# Mutating an antibody Fv against guanylate kinase

Target, a bacterial guanylate kinase: MSKLIVVTGPSGVGKTTLGKFLIQNLNLKKIITCTTRKIRTGERNGVDYNFFSQLEFKNLIEENRLAEHANVYGNLYGILKNDIYGSLESSHSLVIVDVQGAENIKKIIKKDIFVVFLLPPSRKEISERISKRNQDSIASYKKRIDFLKKEILWSSNADVEIINDDLEKCKKELGKVVSLFLEAS

Starting Fv, with VH and VL each numbered sequentially: VH: QVQLVQSGAEMKKPGSSVKVSCKASGGSILRFTLDWVRQAPGQGLEWMGGIIALLGTLKYAEKFQGRLTITADRATNTAYMELSSLRFEDTAIYYCARTNQLSWVHPEFHYWGQGTLVTVSS VL: DIVMTQSPLSLPVTPGEPASISCRSNQSLLFLDFLHLLNWYLQRPGQSPQVLIYFASNRFPGVPDRFSGSGSGTDFTLKISRVEAEDVGVYYCMQSESSNKTFGPGTKVDIK

All structures and binding outcomes here are computed predictions, untested by experiment.

## Step 1: VH Q101N/VL F31Y

With VH Q101N/VL F31Y, predicted affinity rose, and the variant became the incumbent. In CDR-H3, the shorter VH Asn101 kept glutamine's hydrogen bond to the target's Ser156 backbone, added another to the Ala158 backbone and packed against Asp159. A compact amide seems to suit these exposed backbone groups. In CDR-L1, VL Tyr31 grazed target Leu119, Arg123 and Ile152, where phenylalanine had made no lasting contact.

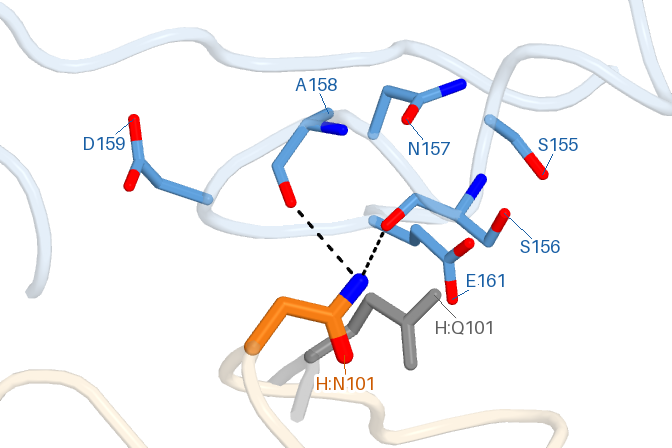
VH Q101N near target Ser156, Ala158 and Asp159, with the old side chain gray, the new one orange and the target's residues blue. The close-ups each come from a single predicted structure, whose polar contacts are dashed; a bond that most other predictions lack is treated as absent in the text.

## Step 2: VH L54F/L55V/VL L32I

VH L54F/L55V/VL L32I left predicted affinity about unchanged and was not kept. In CDR-H2, VH Phe54 reached beyond leucine's partner, target Leu180, to Phe114, Val177 and Phe181, while VH Val55 preserved a backbone hydrogen bond with target Lys176. VL Ile32, however, held only target Ile152, losing Pro120, Arg123 and Ile126. Gains and losses may have cancelled.

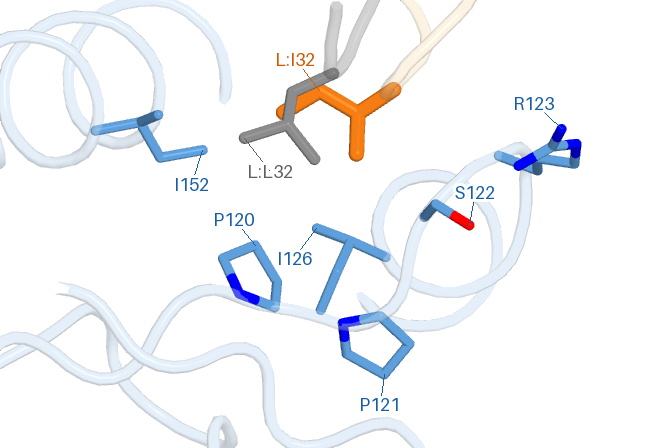
VL L32I beside target Pro120, Arg123, Ile126 and Ile152.

## Step 3: VH N101Y/H106S/VL F34M

Predicted affinity fell steeply with VH N101Y/H106S/VL F34M, and no reliable binding arrangement emerged. The mutations removed VH Asn101's amide, VH His106's hydrogen-bonding ring at target Glu161, and VL Phe34's ring against target Ile145, Leu148 and Lys149. Tyrosine may be too bulky, or serine too short, to replace those polar contacts.

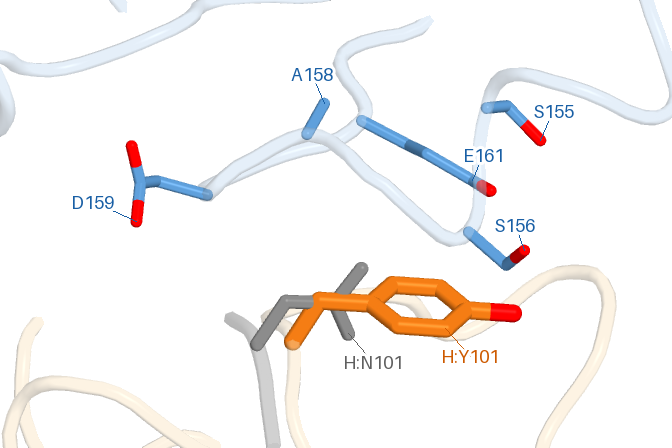
VH N101Y near target Ser156, Ala158 and Asp159.

## Step 4: VH L30T/L102K/VL D33E

The VH L30T/L102K/VL D33E variant was predicted to bind far more weakly. VH Leu102 had packed against target Phe114 and Val160 and paired backbones with Asp159. Lysine retained only Val160, plausibly because its charge suits this greasy patch poorly. VH Thr30 lost a marginal contact, and VL Glu33 bonded to target Tyr141 instead of Ser127. VH Asn101's backbone partners were lost too.

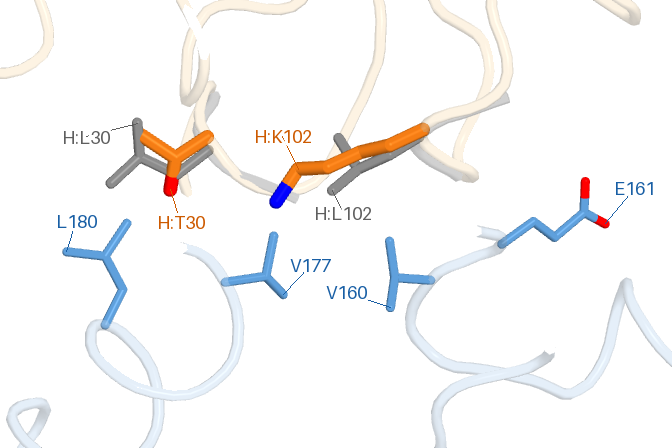
VH L102K/L30T with target Val160, Glu161, Val177 and Leu180, the old binder laid onto the new pose.

## Step 5: VH L54F/L102M/VL F34G

VH L54F/L102M/VL F34G was predicted to bind more tightly and became the incumbent. VH Phe54 added target Phe114 and Phe181 to its Leu180 contact. VH Met102 kept leucine's partners, packed against target Asp159 and extended the backbone pairing to Glu161. An aromatic ring beside a flexible nonpolar chain probably fills this hydrophobic surface well. VL Gly34 gave up nearly all of phenylalanine's helix packing, so that ring was dispensable in this combination.

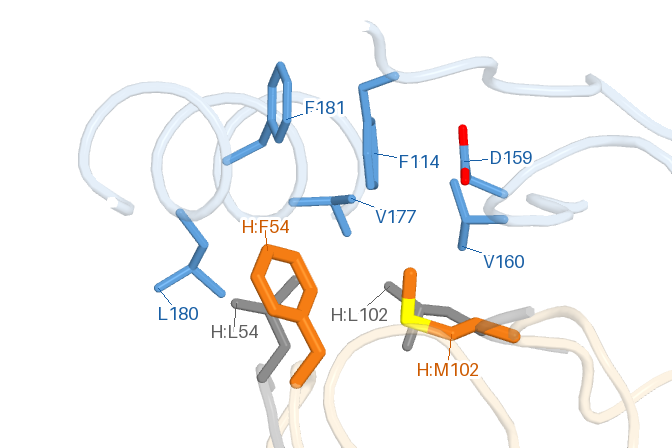
VH L102M/L54F beside target Phe114, Val160, Leu180 and Phe181.

## Step 6: VH F54I/L55I/VL Y31R

VH F54I/L55I/VL Y31R sharply lowered predicted affinity, leaving the complex unresolved. It removed VH Phe54's ring from the hydrophobic patch, reshaped VH Leu55 at target Val177, and replaced VL Tyr31, which by now packed against target Pro120, Arg123 and Ile152. Losing either aromatic ring could have contributed.

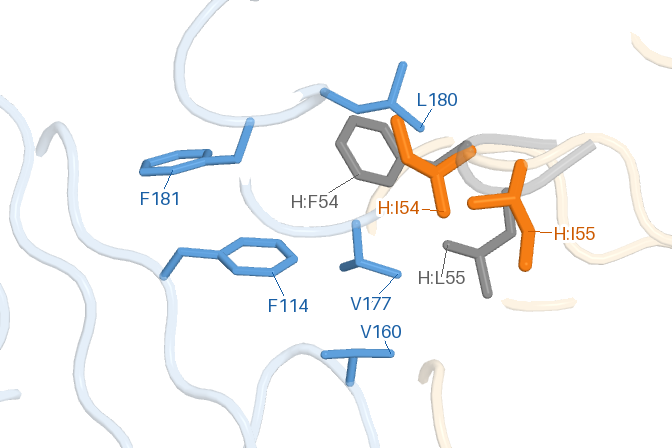
VH F54I/L55I, laid onto the earlier pose, near target Phe114, Val177, Leu180 and Phe181.

## Step 7: VL Y31R/L37K

With VL Y31R/L37K, predicted binding was much weaker, and the Fv could not be placed with confidence. VL Tyr31 had packed against target Arg123, and VL Leu37 had brushed it. Two new positive charges near that arginine may have been repelled, on top of the loss of tyrosine's packing.

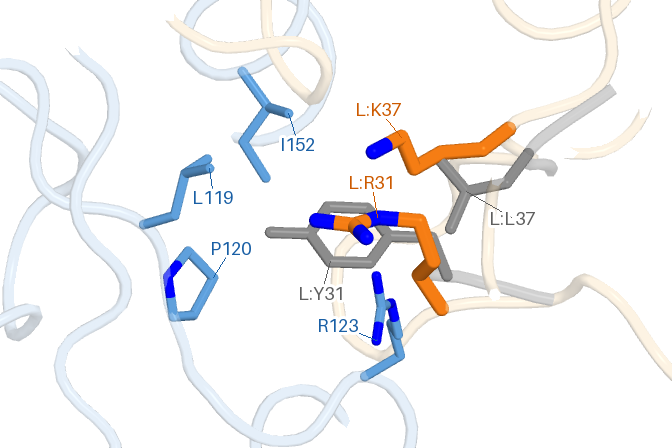
VL Y31R/L37K, laid onto the earlier pose, near target Pro120, Arg123 and Ile152.

## Step 8: VL Y31Q/N58H

Predicted affinity dropped heavily for VL Y31Q/N58H, which also lacked a dependable pose. Glutamine is neutral, so charge repulsion cannot explain every loss involving VL position 31, and the missing ring is a plausible common cause. However, VL Asn58 in CDR-L2 had packed against target Leu153, and its replacement could also be responsible.

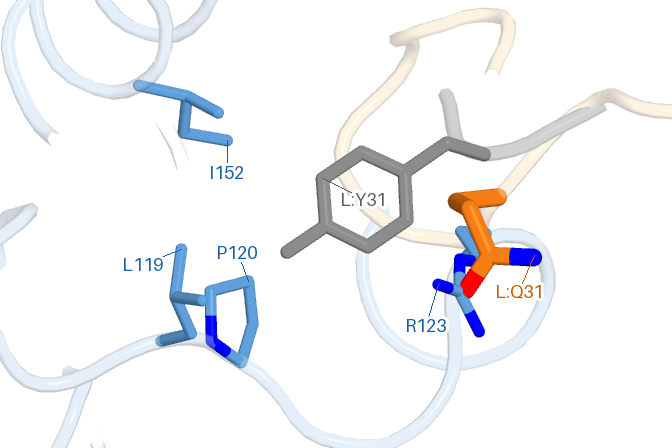
VL Y31Q, laid onto the earlier pose, near target Pro120, Arg123 and Ile152.

## Step 9: VH F54L/M102L/P107R

VH F54L/M102L/P107R was predicted to bind much more weakly. VH Leu54 lost target Phe181, but VH Leu102 kept methionine's partners, and neither proline nor arginine at VH position 107 touched the target consistently. These modest contact changes do not explain so large a fall.

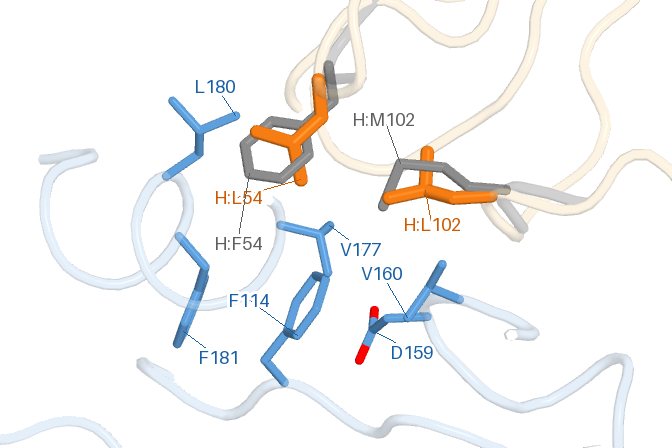
VH M102L/F54L beside target Phe114, Val160, Leu180 and Phe181.

## Step 10: VH F54K/VL D33S

A large fall in predicted affinity followed VH F54K/VL D33S. VH Lys54 kept target Leu180 but lost Phe114 and Phe181, consistent with a charged chain fitting poorly among aromatic rings. VL Ser33 packed against target Lys149, where aspartate had made only glancing contacts. The pose shifted, and VH Asn101, VH Met102 and VL Tyr31 each lost some packing.

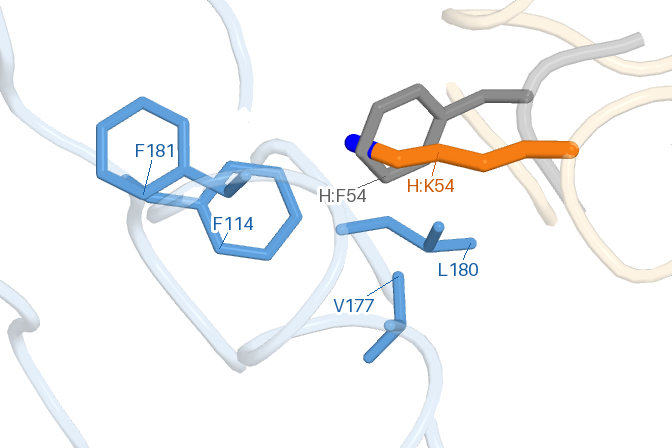
VH F54K near target Phe114, Leu180 and Phe181.

## Step 11: VH H106S/VL L35Q/N58F

For VH H106S/VL L35Q/N58F, predicted affinity fell sharply and no trustworthy complex formed. VH His106 had hydrogen-bonded to target Ser155 and Glu161, which serine may be too short to bridge. VL Leu35 had covered target Lys149, Ile152 and Leu153, a largely nonpolar surface probably less suited to glutamine. VL Phe58 also added bulk where asparagine had met target Leu153.

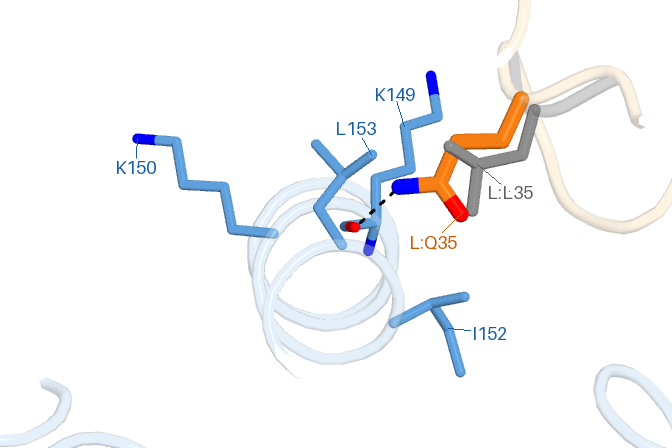
VL L35Q beside target Lys149, Ile152 and Leu153.

## Step 12: VH F54L/M102I

The VH F54L/M102I variant was predicted to bind more weakly. VH Leu54 touched target Val177 and Leu180 but lost Phe114 and Phe181. VH Ile102 preserved the backbone pairing yet packed only against target Val160. Both positions thus withdrew from target Phe114, suggesting that these branched chains cover it less well, although VH Arg31 picked up contact there.

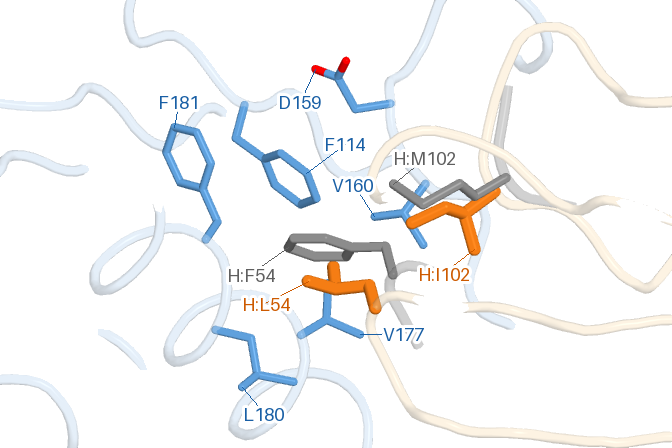
VH M102I/F54L near target Phe114, Val160, Val177 and Leu180.

## Step 13: VL G34S/L35P/F55W

VL G34S/L35P/F55W greatly reduced predicted affinity and gave no convincing pose. VL Gly34 had only skimmed target Lys149, but VL Leu35 and VL Phe55 had both packed against target Leu153. Proline may have distorted CDR-L1 while removing leucine's reach, and tryptophan may have crowded the target helix.

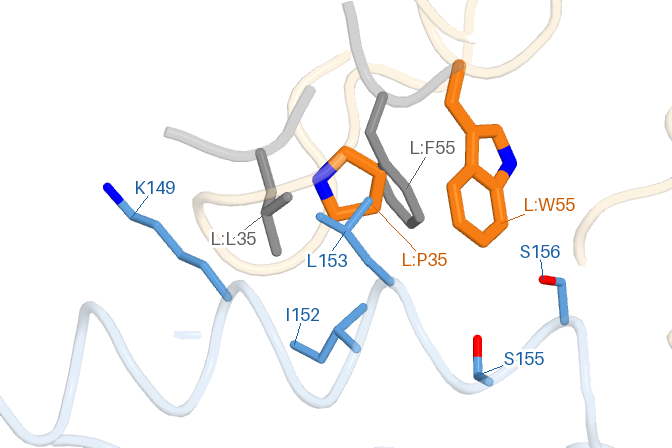
VL L35P/F55W beside target Lys149, Ile152 and Leu153.

## Step 14: VH L55V/P107E

Predicted affinity rose with VH L55V/P107E, which became the incumbent. VH Val55 gave up leucine's packing against target Val177 and restored a backbone hydrogen bond with Lys176, while VH Phe54 took over Val177. VH Glu107 made no persistent target contact, but hydrogen bonds around it changed: VH Asn100 gained the target's Ser156 backbone, and VH Trp104 gained Glu161 as VH Asn101 and Ser103 released it. Removing proline may have let CDR-H3 resettle, though neither mutation was tested alone.

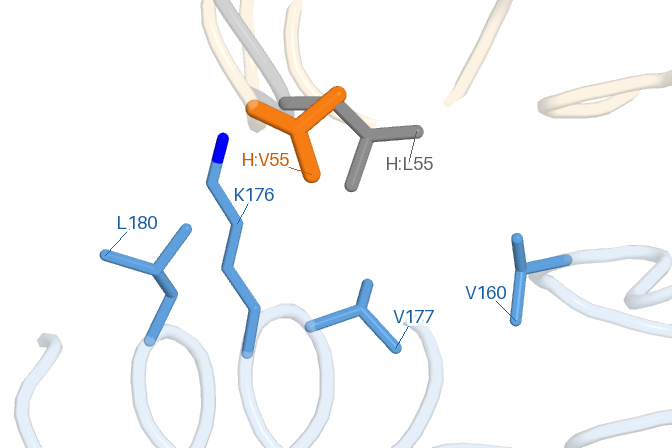
VH L55V beside target Lys176, Val177 and Leu180.

## The best design

The step 14 design was the best overall, predicted to bind far more tightly than the start, with a confidently modelled interface. It carried VH L54F/L55V/Q101N/L102M/P107E and VL F31Y/F34G.

Final sequence: VH: QVQLVQSGAEMKKPGSSVKVSCKASGGSILRFTLDWVRQAPGQGLEWMGGIIAFVGTLKYAEKFQGRLTITADRATNTAYMELSSLRFEDTAIYYCARTNNMSWVHEEFHYWGQGTLVTVSS VL: DIVMTQSPLSLPVTPGEPASISCRSNQSLLYLDGLHLLNWYLQRPGQSPQVLIYFASNRFPGVPDRFSGSGSGTDFTLKISRVEAEDVGVYYCMQSESSNKTFGPGTKVDIK

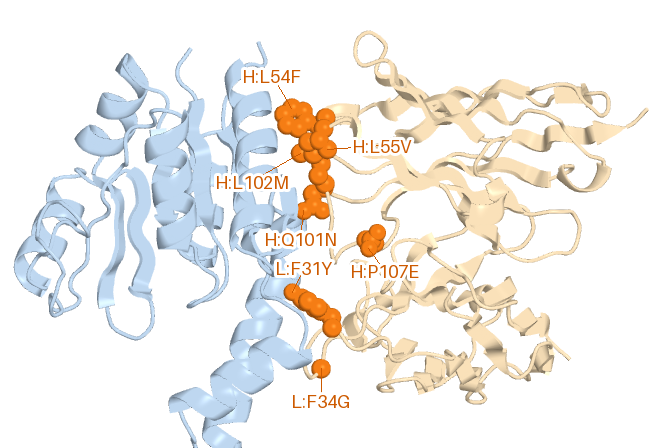
The final complex, with the target pale blue, the binder pale orange and side chains that differ from the start as orange spheres.

## What this target wants

Because mutations always came in groups, single-position preferences are inferences. The predictions favor covering the hydrophobic patch of target Phe114, Val160, Val177, Leu180 and Phe181 with an aromatic ring at VH 54 and methionine at VH 102, with valine alongside at VH 55.

Around target residues 155 to 161, they favor hydrogen bonding: a short amide at VH 101, histidine at VH 106, and a CDR-H3 backbone that pairs with target Asp159 and Glu161. VH Arg31 adds a salt bridge to target Asp159, while VH Trp104 and Val105 cover target Leu119.

On the light chain, they favor VL Tyr31, Leu32 and Asp33 around target Arg123, with the aspartate forming a salt bridge, and nonpolar VL Leu35 and Phe55 against the helix bearing target Ile152 and Leu153. VL 34 can be as small as glycine.

Changes to avoid, judging by the combinations with weaker predicted binding, are lysine at VH 54 or 102, removal of the rings at VH 54, VH 106 or VL 31, bulkier residues at VH 101 or VL 58, and glutamine or proline at VL 35.